Reading a minibinder's interface with a Lactococcus ASCH domain protein

The starting design is a 77-residue minibinder that sits against an ASCH domain-containing protein from Lactococcus, using a short strand, the loops on either side of it and two helices.

Target sequence: MDVEKMMRQAGFDPADFGSAYVFGNDTENITNPALADDLAELVRLGVKTATTSALIDYERENEALPVADGKVDLILNSTLELVAIVRNRNVYVTTFDQVSKEHAFKEGEGLPEHCFGKKFEEVSESDRSFVLEYWRRVHEQFFRRTNVYSPKMRVVCEEFEVLYPISH

Starting binder sequence: RDRFVFEANATEEELVEFFEDQFEKAREMYLNGEITREEFILAVMAILKAIESVMPGSEKGEELKERLIAEFEETLA

A model of the two together, with the target as the first chain:
């Protein structure tokens, strides 16, 4: 993988590189590659500005948690093509049952069509609740398939800004 | 959601291992009936395209594609 080339072609200094990733696990990438592509597209469109992962995955690998340190992350599609470049603005740990409506909204999944292009504070309380319930259902299904789900499981919430491609 | 994270300095050897693992997992899922023949074909096509994306012009990348195509054809035989 030529991260330096990807960074330079997008107008970024390779020294600012944080990580490169594809959404989904290896099973989902095989059975449902559209998931990786759809989530990356939501980021490209600026609709998805957050992601949630299981804290135990970091603990099992002795990996440092992501941080908001000014480095940028490359989001790739299912064929490892660059789709977007993001920068974390807020990273925190909470429990699954305490994930906020605002974080769930920023994840961009399950947004009613009339919510596209709107900020969290611009949508109705019923839409906020609908999106949170959608987020909970989908992520519970995912975390159950990976055998880590409980309402009190710890999750890592990353909230990021989309830097590439921006209005070009 | 979970994600696959790639390191800045992934060697061609590490990329080869990654793609071999993805192929073997897809093959096992097909042989176990967890995915259909069509889903297996699409997964292999995606792997081959990803190799081109991240290993362009690489001799190791071309050898890997040849090996995976051969294993793919054998699996479907």
């Amino acid at each position: 993988m030529d991260v330096e080339k990807m960074m330079r072609q997008a107008g970024f200094d390779p020294a600012d590189f944080g990580s490169a990733y594809v959404f989904g696990n290896d099973t989902e990438n095989i059975t449902n590659p559209a998931l990786a592509d759809d989530l990356a597209e939501l980021v490209r469109l600026g609709v998805k500005t957050a992601t949630t992962s299981a804290l135990i995955d970091y603990e099992r690998e002795n990996e440092a948690l992501p941080v908001a340190d000014g480095k940028v992350d490359l989001i790739l599609n299912s064929t490892l093509e660059l789709v977007a470049i993001v920068r974390n603005r807020n990273v925190y740990v909470t429990t699954f049952d305490q994930v906020s409506k605002e974080h769930a909204f920023k994840e961009g999944e399950g947004l009613p069509e009339h919510c596209f292009g709107k900020k969290f504070e611009e949508v109705s309380e019923s839409d906020r609740s609908f999106v949170l319930e959608y987020w909970r259902r989908v992520h519970e299904q995912f975390f159950r398939r990976t055998n880590v789900y409980s309402p009190k499981m710890r999750v890592v919430c990353e909230e990021f800004e989309v830097l590439y491609p921006i209005s070009h | 959601r979970d994600r696959f994270v790639f390191e800045a300095n992934a060697t061609e050897e590490e990329l080869v291992e990654f793609f071999e693992d993805q192929f073997e997992k897809a093959r096992e899922m097909y042989l176990n009936g967890e995915i259909t023949r069509e889903e297996f074909i699409l997964a292999v096509m995606a792997i081959l395209k990803a190799i081109e994306s991240v290993m362009p012009g690489s001799e190791k990348g071309e050898e890997l594609k040849e090996r995976l195509i051969a294993e793919f054809e054998e699996t479907l035989a």

The binder's D2, F4 and F6 pair their backbone with that of target G24, V22 and A20, while its R1 and R3 form salt bridges with target glutamates. The helices rest on target loops around I30, T79 and L80. All structures and binding effects here are computed, not measured. Each variant is built on the best design so far, called the reference, and every change is to the binder.

Would D2->F hurt how this binder sticks to the target? Yes, it is predicted to hurt. The aspartate, on the binder's strand, pairs with the backbone of target G24 and lies against N25 and F142, close to the like charge of D57. With phenylalanine the binder cannot be placed reliably, so the ring may be a poor fit here.

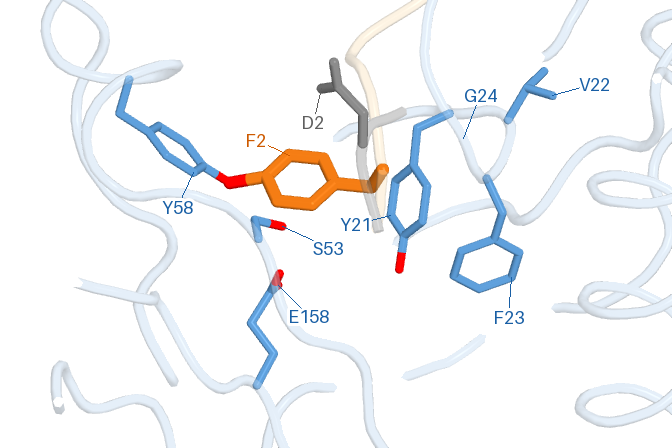
D2->F near target F23, G24 and Y58, with the old side chain gray, the new one orange and target residues blue. The close-ups each come from a single predicted structure, whose polar contacts are dashed; the text counts only contacts that most of the models share.

Should we expect D2->A to boost binding? No, expect a decline, again with no dependable pose. A large and a small nonpolar residue both fare worse, which suggests that the aspartate contributes something that outweighs any repulsion from target D57. D2 stays.

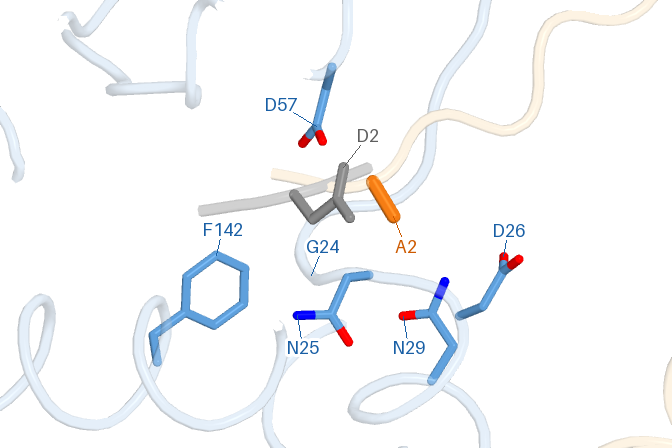
D2->A beside target G24, N25, D57 and F142.

Does F6->I represent an improvement in binding? Yes, a predicted improvement, and it becomes the reference. In the loop after the strand, isoleucine keeps the backbone bond to target A20 and the packing against M1, L76 and L80, but leans on V22 in place of A20. Binder A8 and A43 also gain contact with target V3 and I30, respectively. A branched aliphatic chain probably fits this hydrophobic patch better than a flat ring.

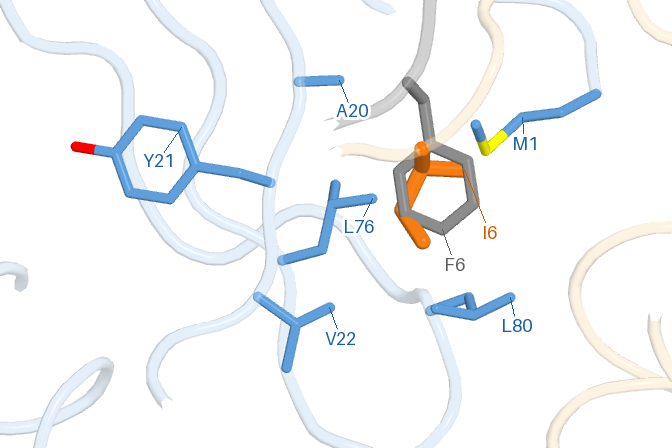
F6->I among target M1, A20, V22, L76 and L80.

Briefly, what does R3->G do to binding? It is predicted to impair it severely. From the strand, arginine lies against target Y21 and forms a salt bridge with E158. Glycine has no side chain to do either and makes a strand more flexible, which may be why no trustworthy pose emerges.

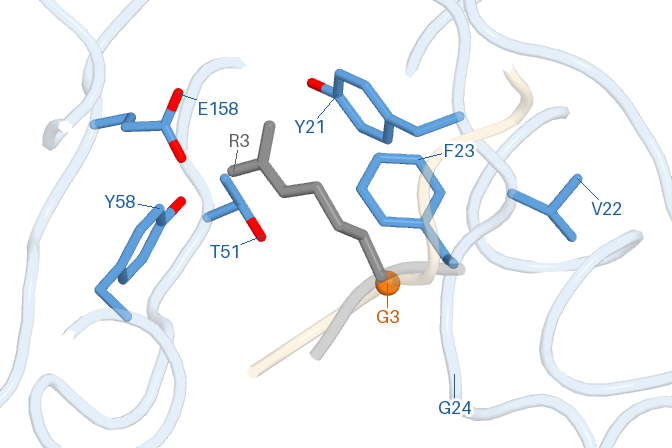
R3->G near target Y21, Y58 and E158.

Which binds more strongly, S53->N or the reference? The variant is predicted to be far stronger and is carried forward. On the second helix, serine hydrogen-bonds to the backbone of target T79 and L80. Asparagine gives up the L80 bond, but engages both the backbone and side chain of T79 and rests against E81. Its longer reach seems to suit this loop.

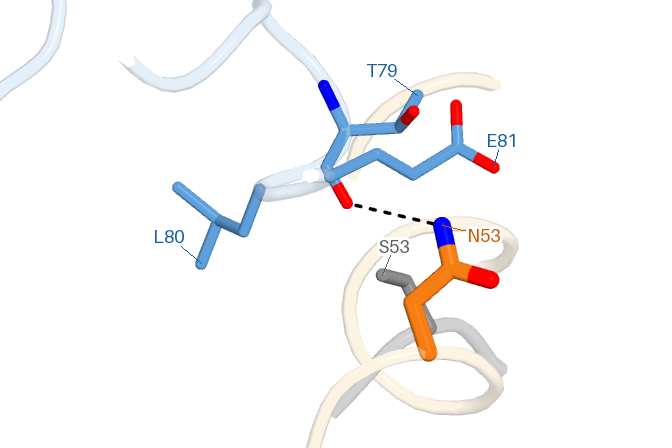
S53->N beside target T79, L80 and E81.

Would E39->F weaken the binder's hold? Yes, it is predicted to. Both side chains, on the second helix, only graze target T31, so the contacts do not explain the decline.

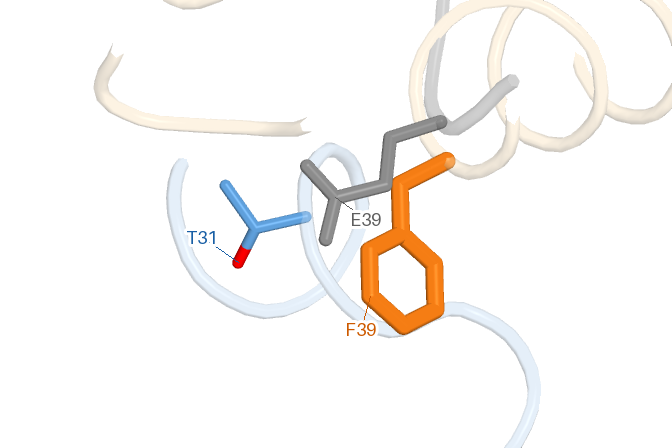
E39->F near target T31.

Should we expect a boost from A8->R? No, weaker binding is expected. Arginine meets target V3 and F17 from this loop just as alanine does, but binder I6 loses contact with target V22. Making room for the long, charged side chain may disturb the neighboring packing.

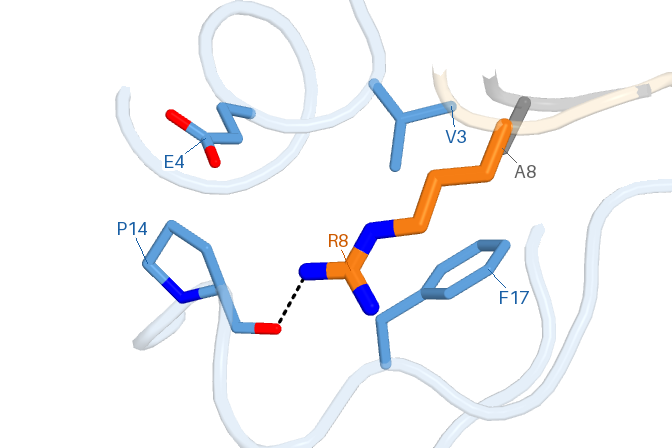
A8->R near target V3, E4, P14 and F17.

Is F4->V an improvement in binding? Yes, a large one in the prediction, and it joins the reference. Phenylalanine, on the strand, pairs with the backbone of target V22 and G24 and touches D26. Valine keeps only the V22 bond, but nestles against the target loop from T27 to I30.

The effect spreads. Binder R1 gains a hydrogen bond to target N25, and binder D2 now meets target D26 and T27. Meanwhile binder K25 loses its salt bridge to target D26 and its contact with I30, and binder I35 parts from target T31. Valine favors strand geometry, and its smaller size plausibly lets the target loop settle along the strand.

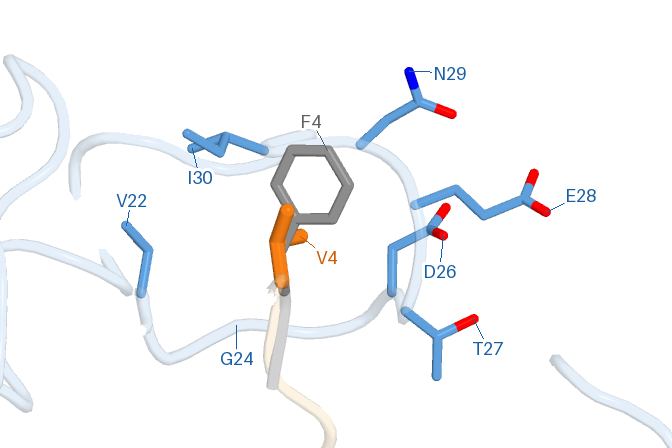
F4->V with target V22, G24 and the loop from D26 to I30.

In short, how does F18->R affect binding? It impairs predicted binding. Phenylalanine on the first helix only brushes target E28 and L80, and arginine brushes L80 alone. Binder R1 and D2 lose their newly gained contacts, while binder R3 bonds to target G24 and binder V4 meets target N25 and D26. The cost may therefore be indirect, through a shift along the strand.

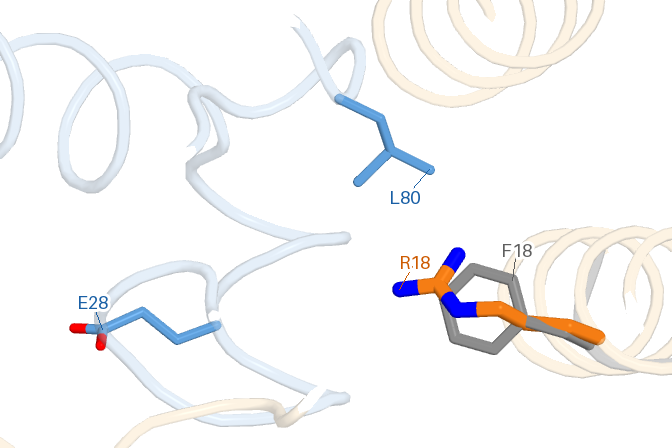
F18->R near target E28 and L80.

Rank A8->P against the reference: which binds more strongly? Neither, as they are predicted to be about equivalent. Proline keeps alanine's contacts with target V3 and F17. Given the arginine result, this position seems to prefer compact residues. Alanine stays.

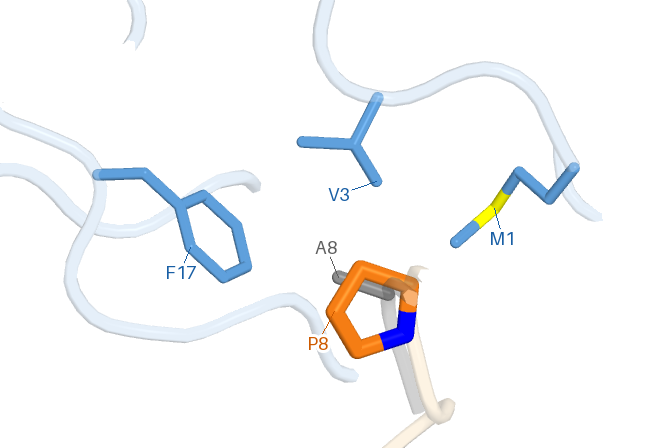
A8->P beside target M1, V3 and F17.

Would N53->A hurt binding? Yes, a loss is predicted. In the current reference, asparagine hydrogen-bonds to the backbone of target T79. Alanine's methyl group cannot, and it scarcely reaches T79 or E81, so the missing bond is a likely cause.

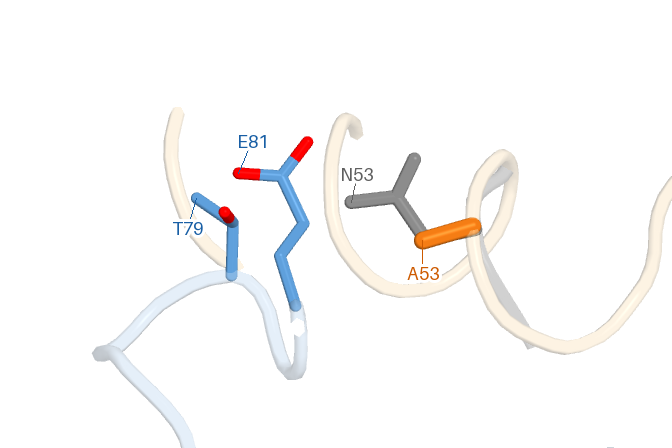
N53->A near target T79 and E81.

Should we expect R3->H to strengthen binding? No, expect it to weaken. Histidine rests on target Y21 and F23, but lacks arginine's hydrogen bond to Y58 and salt bridge with E158. Binder R1 also leaves target N25, L35 and T52 for Y58, while binder D2 gains bonds to target T51 and S53. Together with glycine, this suggests that arginine's length and charge matter.

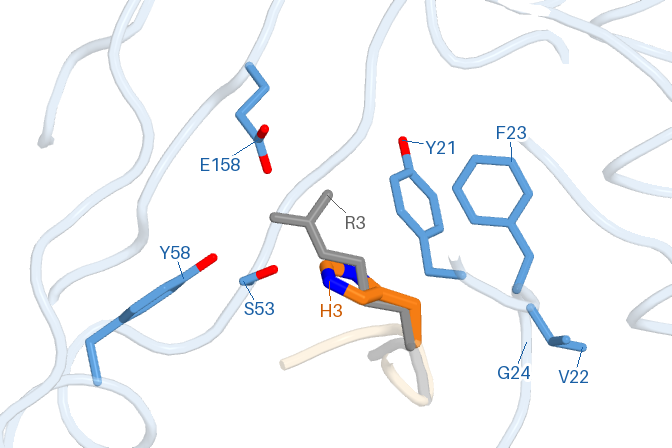
R3->H among target Y21, F23, Y58 and E158.

Does R1->Y represent an improvement? No, modelled binding is neither better nor worse, so arginine stays. At the binder's tip, tyrosine keeps the packing with target L35 and L39 and the backbone bond to T52. It trades the E109 salt bridge for a hydrogen bond, drops the N25 bond and adds contact with H139 and F142, while binder R3 loses its bond to target Y58. Gains and losses appear to cancel.

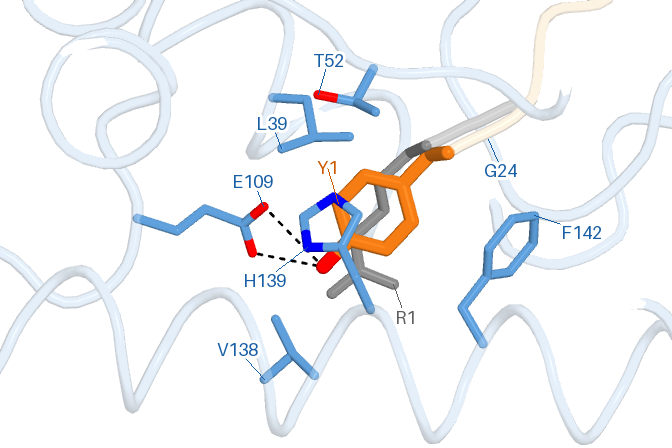
R1->Y among target L39, T52, E109, H139 and F142.

Briefly, what does I6->K mean for binding? A large predicted loss. Isoleucine sits among the nonpolar target residues M1, V22, L76 and L80, whereas the lysine variant has no reliable placement. Burying a charge in that patch would probably be costly.

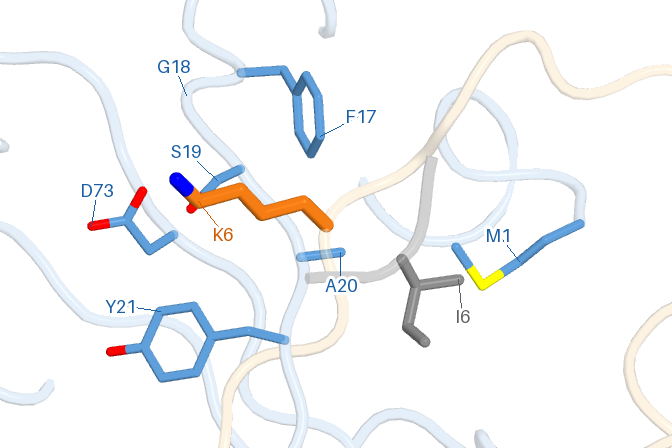
I6->K, laid onto the reference's pose, near target M1, F17 and A20.

Between N53->T and the reference, which binds more strongly? They look equivalent in the prediction, and asparagine is kept. Threonine preserves the hydrogen bond to the backbone of target T79 and touches E81. Considering serine and alanine too, the position seems to favor a hydrogen-bonding group with a little more bulk than serine.

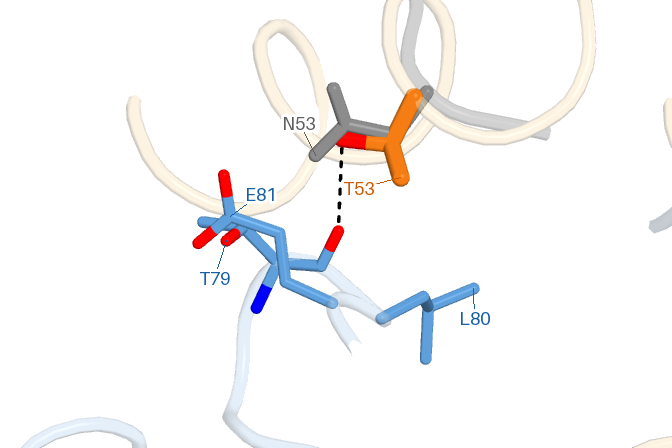
N53->T beside target T79, L80 and E81.

Would D21->N hurt how the binder sticks? No, it is predicted to have no real effect, and aspartate stays. Charged or neutral, this residue on the first helix only skims target N29.

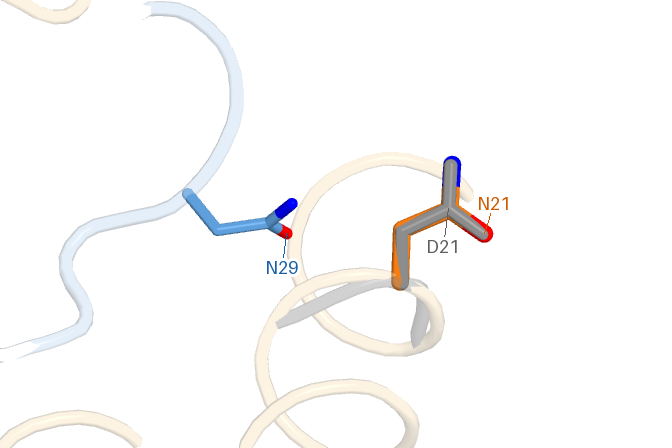
D21->N near target N29.

The best design overall carries F4->V + F6->I + S53->N. It is predicted to bind far better than the start, and its interface is modelled with confidence.

Final binder sequence: RDRVVIEANATEEELVEFFEDQFEKAREMYLNGEITREEFILAVMAILKAIENVMPGSEKGEELKERLIAEFEETLA

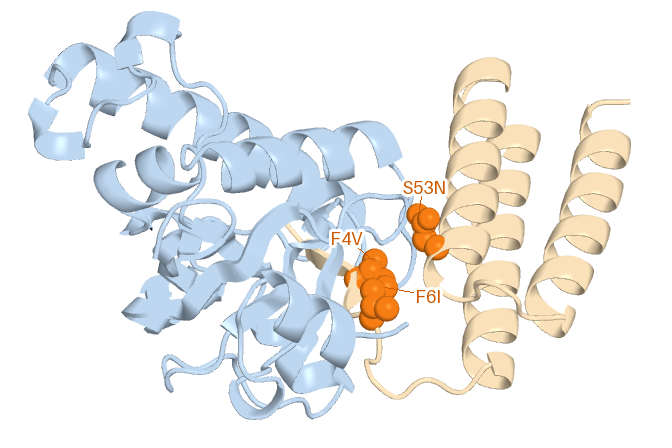
The whole final complex, with the target pale blue, the binder pale orange and the side chains changed by F4->V + F6->I + S53->N as orange spheres.

For this target, the predictions favor a binder strand and adjoining loop paired with the backbone of target A20, V22 and G24. Along that stretch they favor aspartate at binder position 2, arginine at 3 to reach target Y58 and E158, valine at 4 against the target's T27 to I30 loop, and isoleucine at 6 in the hydrophobic patch. On the second helix, they favor asparagine or threonine at 53 to bond with target T79. Binder position 1 accepts arginine or tyrosine, and position 8 alanine or proline.

They disfavor nonpolar replacements at binder position 2, shorter residues at 3, phenylalanine at 4 or 6, long positive side chains at 6 or 8, and losing the hydrogen bond at 53. Even at the margins of the interface, arginine at 18 and phenylalanine at 39 lower predicted binding.